Side-chain swaps in a minibinder against TsaE

The target was the tRNA threonylcarbamoyladenosine biosynthesis protein TsaE from Betaproteobacteria.

Target sequence: MHVLNDTPTVCFLPDEAATLAAGAALAGCLQPGMVLTLQGDLGAGKTTFSRGLLRALGVTGRIKSPSYSLVEPYVVSNLYLYHFDFYRFEDAEEWQESGFREYFHADSICLVEWPEKAAGSLPEPDLALRLNWSGEGRELQVRALSPAGAACLNRFPLAG

Starting sequence of the 64-residue minibinder: MRFSPEQRERLARFARLYRVALRAVAQEAEEGEDGLFSTPESIERAAVSIGRFMRSLRRQALLQ

A model of the two together, with the target as the first chain:
Amino acid sequence: MHVLNDTPTVCFLPDEAATLAAGAALAGCLQPGMVLTLQGDLGAGKTTFSRGLLRALGVTGRIKSPSYSLVEPYVVSNLYLYHFDFYRFEDAEEWQESGFREYFHADSICLVEWPEKAAGSLPEPDLALRLNWSGEGRELQVRALSPAGAACLNRFPLAG
Amino acid sequence: MRFSPEQRERLARFARLYRVALRAVAQEAEEGEDGLFSTPESIERAAVSIGRFMRSLRRQALLQ
Repeated sequence: MHVLNDTPTVCFLPDEAATLAAGAALAGCLQPGMVLTLQGDLGAGKTTFSRGLLRALGVTGRIKSPSYSLVEPYVVSNLYLYHFDFYRFEDAEEWQESGFREYFHADSICLVEWPEKAAGSLPEPDLALRLNWSGEGRELQVRALSPAGAACLNRFPLAG
Repeated sequence: MRFSPEQRERLARFARLYRVALRAVAQEAEEGEDGLFSTPESIERAAVSIGRFMRSLRRQALLQ
């Protein structure tokens, strides 16, 4: 794996509103075909970040948690958005047989919470995010793992 | 007020982010599952928090 930027972008998120805003900000730099992973502490705001990102990409209506369904799909115009949560993932054989590779294509953006639970089954991400508790807030780290990820991160307003 | 072209561009990006973030809060208030932004008071607190957060980032960006 080649790390195009070996120093992650780091910012502090004081609360859930800031966490939502950070997700919305990242959405603005994404391109179709990108894969993002989101690791970090349970309850630190991964789902709040994900909701902000999905809203900014144009999702309206109910955004359902994918923790039990594994994946929640959305379609906005010609863009397919797939929100994965592998927290409860236990059955790798069922996942392999489900045609999971079909979610990752040129017209999709995939956001994957708890990617470590499905290690070896996912494509290389363009951006790897980590969200951890830091005092009463959270620390967000963003690492670019591909040229598309690096280009996105260069446009990310929280990177400065 | 004297901002460089680069500072003006950064300010424009932050202004756009602010608008997008507030719209996301409004959508979560209407359609969110967990009720984080479900009352007028919680929406107002979120808007204030987002504003403070964005002002901090804007200040850092202008110092470059």

All structures and effects on binding were computational predictions, not measurements.

Round 1 made the swaps E33D and I50Y in the starting design, the first incumbent. Binder E33, in the loop between the helices, grazed target R51, I63 and S65, while I50 in helix 2 rested on target A17. The variant's predicted interaction was far weaker than the incumbent's. It could not be placed reliably on the target, so its contacts were unknown. A tyrosine may have been too bulky to lie against A17, but its effect could not be separated from that of the shorter loop side chain.

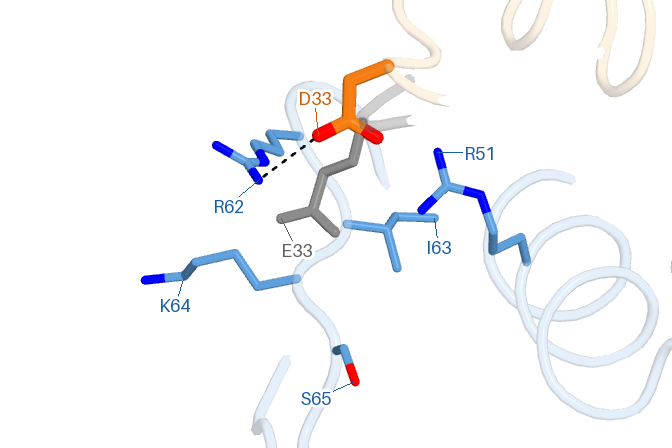
E33D is shown near target R51, I63 and S65, with the old side chain gray, the new one orange and target residues blue. The close-ups each come from a single predicted structure, whose polar contacts are dashed; some don't hold up in repeat predictions, and the text doesn't count them.

Round 2 combined F53E and L57F in helix 2. Binder F53 lay against target L13, A18 and L158, and binder L57 also touched L158. With these swaps, predicted binding went down sharply, and no dependable bound structure emerged. Putting a carboxylate on a nonpolar patch was a likely cost, although the larger side chain at position 57 may also have contributed.

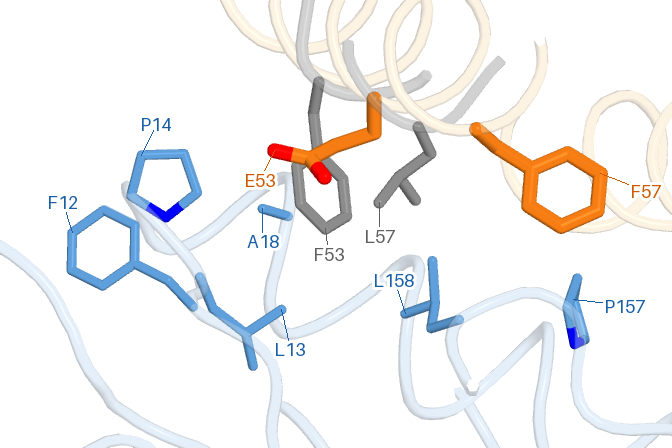
F53E and L57F are shown with target L13, P14, A18 and L158.

Round 3 introduced F14L and V20L in helix 1. Binder F14 had no lasting contact with the target, and V20 touched target A56. When both swaps entered the incumbent, modelled binding improved, and they were carried forward. Neither leucine held a steady target contact in this model, so the contacts did not explain the gain.

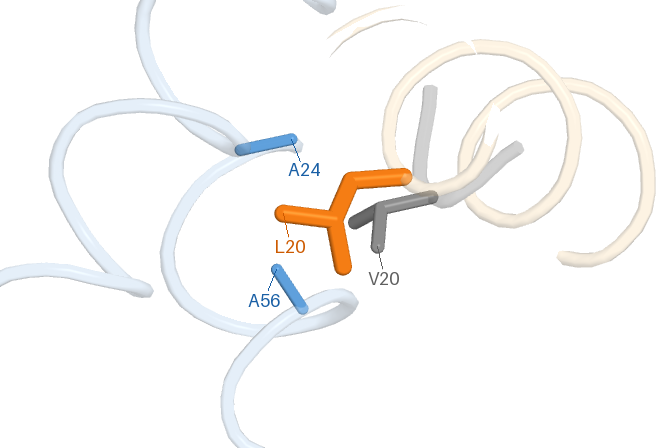
V20L is shown with target A24 and A56.

Round 4 paired R10L in helix 1 with S49H in helix 2. Binder R10 made no consistent target contact, whereas S49 formed a hydrogen bond to target D15. The pair was predicted to be strongly detrimental to binding, and the incumbent was kept. The variant had no well-defined position on the target. The rigid histidine ring may have fitted poorly beside D15, or the loss of the arginine may have acted indirectly.

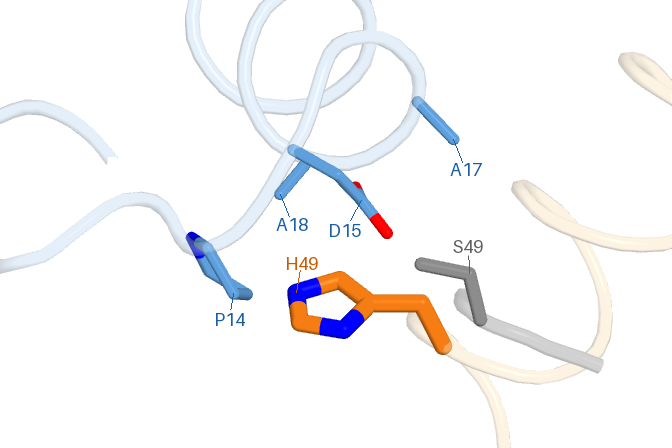
S49H is overlaid on the incumbent's pose beside target P14, D15, A17 and A18.

Round 5 tested A21K and I50L. Binder A21 in helix 1 sat against the target's own A21, and binder I50 against target A17. Our calculations indicated that the swaps strongly disfavored complex formation, and they gave no trustworthy arrangement of the two chains. A contact between alanines implies closely spaced helices, which probably left little room for a long, charged lysine. The change in branching at position 50 was not tested alone.

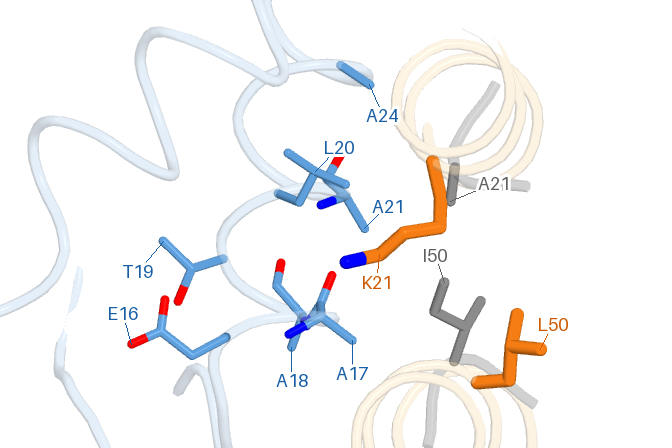
A21K and I50L are overlaid on the incumbent's pose near target A17, L20 and A21.

Round 6 made V25L and E31S in helix 1. Binder V25 touched target L20, while E31 formed a salt bridge with target R55 and lay against target G61, hydrogen bonding to its backbone. The predicted interaction gained strength, and this variant became the incumbent. L25 kept the contact with target L20, and S31 only brushed R55 and G61. Meanwhile, binder E33 gained salt bridges with target R51 and R55 and a hydrogen bond to the backbone of target I63. Removing one glutamate may have let its neighbor take a better position on this basic patch, though the larger leucine could also have helped.

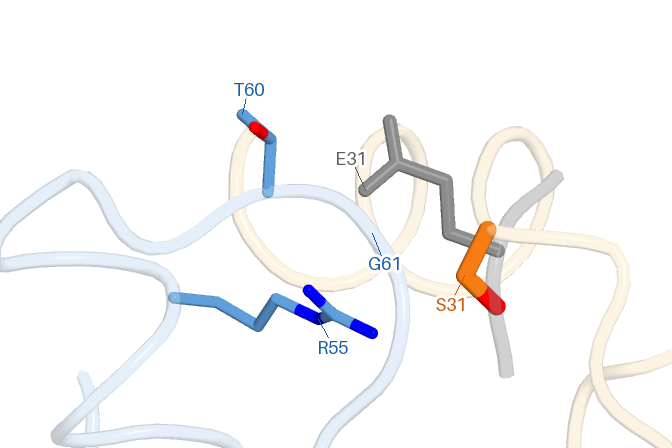
E31S is shown with target R55, T60 and G61.

Round 7 combined Y18F in helix 1 with Q64R at the binder's C terminus. Neither original residue had a stable target contact. Predicted binding stayed about the same, and the swaps were not retained. F18 still did not engage the target, while R64 touched target G160 and hydrogen bonded to its backbone. That contact joined two chain ends, which are often mobile, and this may be why it brought no clear benefit.

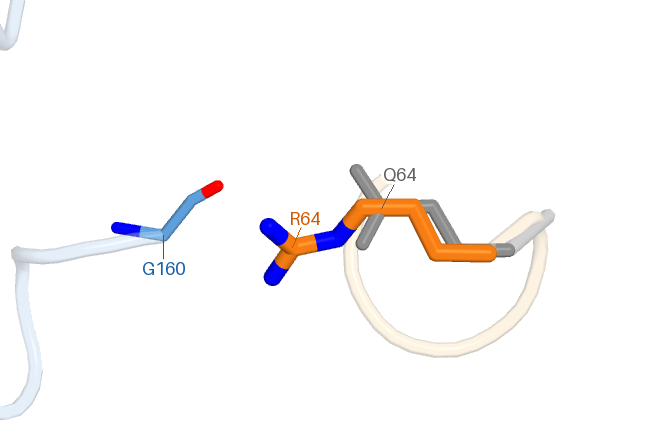
Q64R is shown with target G160.

Round 8 introduced L25F and L57I. Binder L25 contacted target L20, and binder L57 contacted target L158. When these swaps were made, modelled binding declined steeply. F25 reached target A17, L20 and A21, and I57 stayed on L158. Binder L36 gained a contact with target L20, as did binder F53 with target A21, but binder loop residue F37 lost its hold on target E16, A17 and L20. The new ring appeared to displace F37 from that surface, suggesting that added contacts can cost more than they bring.

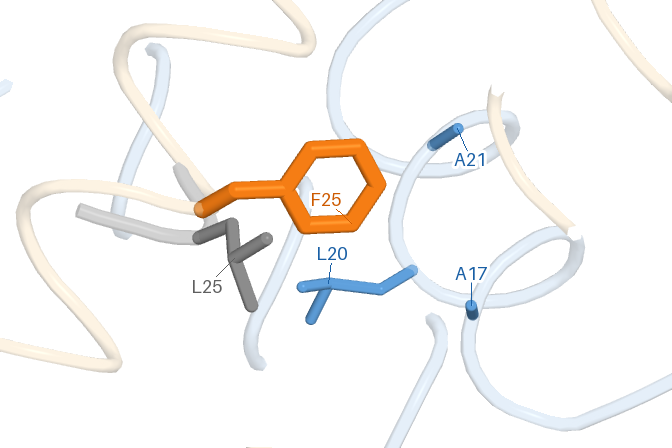
L25F is shown with target A17, L20 and A21.

Round 9 placed A24E and L25D in helix 1, where both original residues leaned on target L20. The pair was computed to be highly detrimental to binding, and the variant could not be positioned with confidence. Both swaps put charge against a leucine, where carboxylates would probably lose water without finding a polar partner.

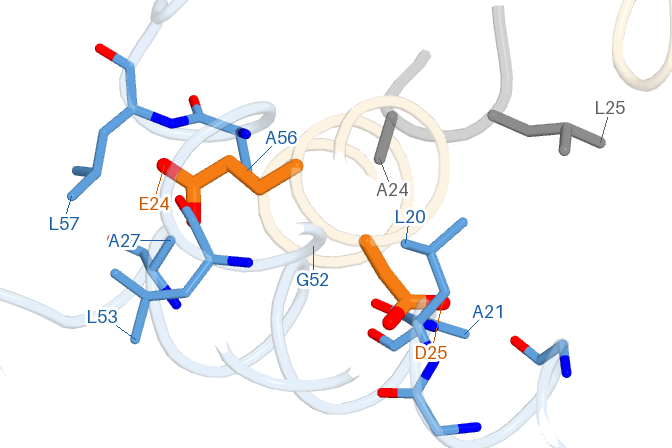
A24E and L25D are overlaid on the incumbent's pose near target A17, L20, A21, G52 and A56.

Round 10 paired E33G with S49H. Binder E33 now formed salt bridges with target R51 and R55, touched target R62, and hydrogen bonded to the backbone of R62 and I63. Binder S49 still bonded to target D15. The calculations indicated that the pair heavily disfavored complex formation, leaving the bound geometry unresolved. Glycine removed the carboxylate and may have loosened the loop, but S49H had also been part of the loss in round 4, so either swap could have been responsible.

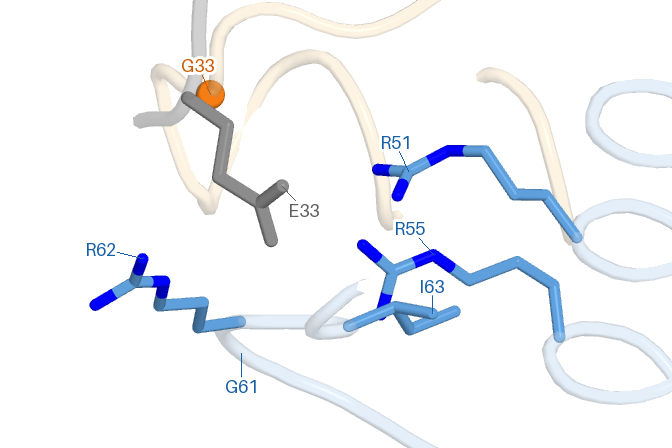
E33G is overlaid on the incumbent's pose with target R51, R55, R62 and I63.

Round 11 tested L25P and E33L. Binder L25 rested on target L20, and E33 engaged target R51, R55, R62 and I63 as before. The predicted interaction lost much of its strength against the incumbent, and no reliable complex was obtained. Proline probably distorted helix 1, and leucine could supply neither the charge nor the side-chain hydrogen bonds of E33.

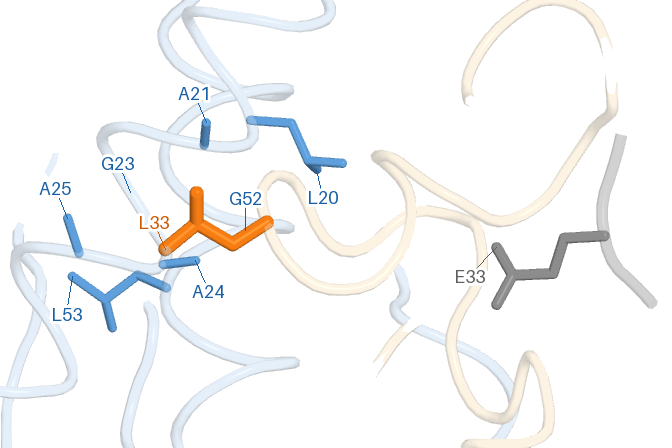
The E33L variant is overlaid on the incumbent's pose, with target L20, A21, A24 and G52 among the residues drawn.

Round 12 made E28R and L57F. Binder E28 in helix 1 touched target L20 and formed salt bridges with target R51 and R55, while binder L57 met target L158. Predicted binding went far down, and the variant's placement was uncertain. Reversing the charge beside the arginines likely turned attraction into repulsion. L57F, which had also appeared in round 2, may have added to the loss.

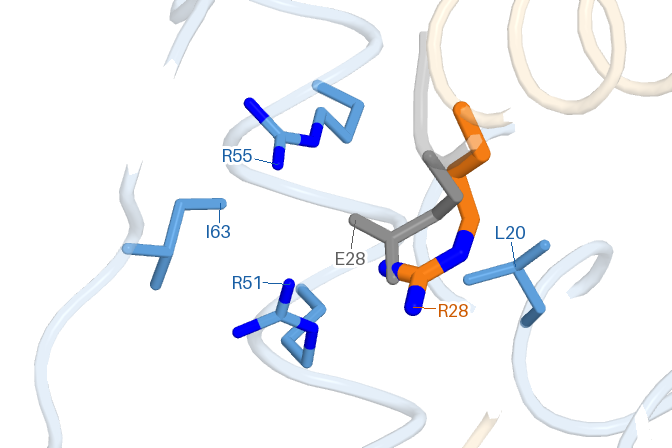
E28R is overlaid on the incumbent's pose with target L20, R51, R55 and I63.

Round 13 combined A24L with E33V. Binder A24 lay against target L20, and E33 linked the loop to target R51, R55, R62 and I63. With these swaps in the incumbent, computed binding declined greatly, and the model was too uncertain to assign new contacts. Valine could not replace the polar interactions of the glutamate, and leucine may have overfilled the space at position 24.

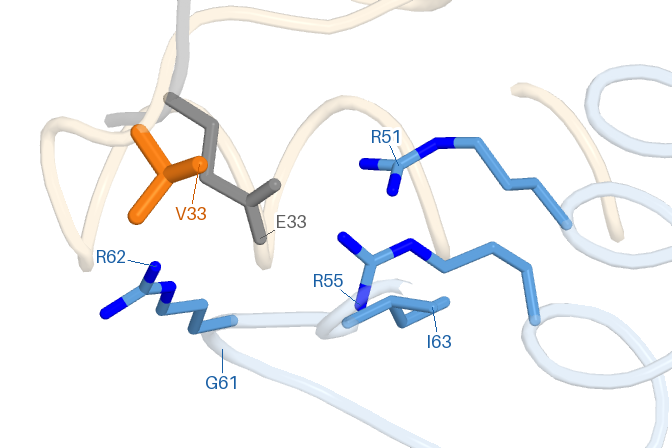
E33V is overlaid on the incumbent's pose with target R51, R55, R62 and I63.

Round 14 introduced L17M and S49K. Binder L17 in helix 1 touched target A25 and P157, and S49 hydrogen bonded to target D15. The pair was predicted to be beneficial for binding and was carried forward. M17 kept the leucine's contacts and also reached target A21 and L158, although binder F53 lost touch with L158. K49 lay along target D15 and A17 without the former hydrogen bond. Flexible methionine may have followed the nonpolar surface more closely, and lysine may have suited the acidic surroundings of D15, though no salt bridge was seen. The serine's hydrogen bond thus appeared dispensable, making its loss an unlikely sole explanation for the S49H results.

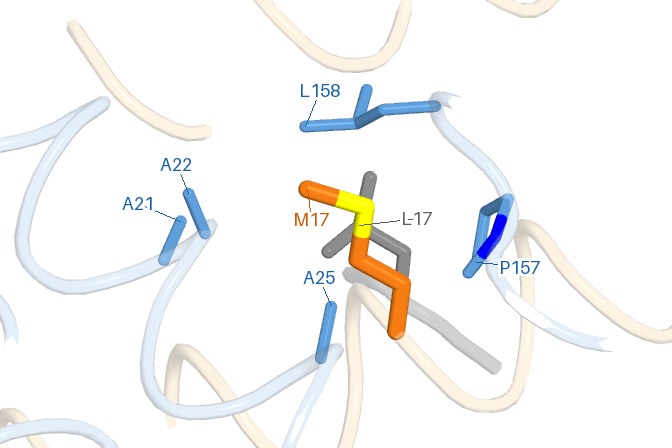
L17M is shown with target A21, A25, P157 and L158.

Round 15 made M17I and L20M in helix 1. Binder M17 spanned target A21, A25, P157 and L158, and binder L20 by now touched target A24. Our calculations indicated that the swaps strongly disfavored complex formation, with no settled binding mode. Isoleucine branches close to the backbone and may have fitted less well than either leucine or methionine at position 17, but a contribution from L20M could not be excluded.

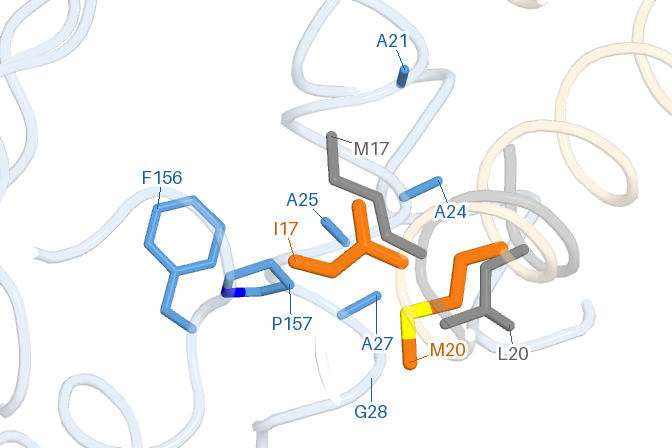
M17I and L20M are overlaid on the incumbent's pose near target A21, A24, A25 and P157.

Round 16 paired E28Q with M54V. Binder E28 formed salt bridges with target R51 and R55, and M54 in helix 2 made only glancing contact with target A21. The variant's predicted interaction was much weaker than the incumbent's, and its position on the target remained undefined. Glutamine is close to glutamate in size but lacks its charge, so the result was consistent with a need for an acid at position 28. Valine, a poorer helix former than methionine, may also have played a part.

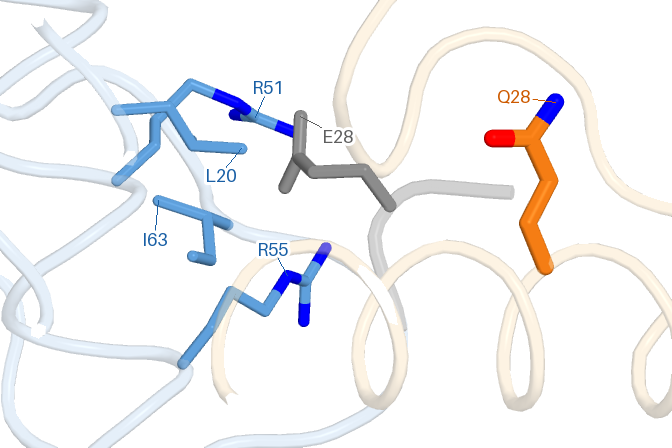
E28Q is overlaid on the incumbent's pose with target L20, R51, R55 and I63.

The best design overall was the round 14 variant, which carried F14L, L17M, V20L, V25L, E31S and S49K. It was predicted to bind far better than the starting design, and its interface was modelled with confidence.

Final sequence: MRFSPEQRERLARLARMYRLALRALAQEAESGEDGLFSTPESIERAAVKIGRFMRSLRRQALLQ

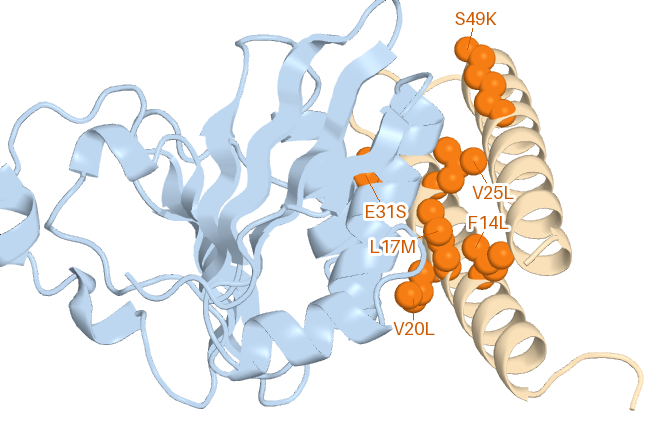
The whole final complex is shown with the target pale blue, the binder pale orange and the side chains that differ from the start as orange spheres.

Taken together, the predictions favored a binder that covered the target's alanine-rich helix with closely fitting nonpolar side chains. Because swaps were always paired, the preferences at individual positions remained inferences. On binder helix 1, the favored set was methionine at 17 against target A21, A25, P157 and L158, leucines at 20 and 25 against target A24 and L20 respectively, and small alanines at 21 and 24. Binder loop residue F37 covered target E16, A17, L20 and T48. On helix 2, I50 met target A17, aromatic F53 met target L13, P14 and A18, and L57 met target L158.

Beside this nonpolar surface, the predictions favored glutamates at binder positions 28 and 33, facing the basic patch of target R51 and R55, with E33 also bonding to the backbone of target I63. They accepted serine at 31 and lysine at 49, next to target D15. They argued against variants that put charge at binder positions 21, 24, 25 or 53, enlarged 24, placed proline at 25, or added aromatic rings at 25, 49, 50 or 57. Variants with isoleucine at 17, or without either E28 or E33, were likewise disfavored.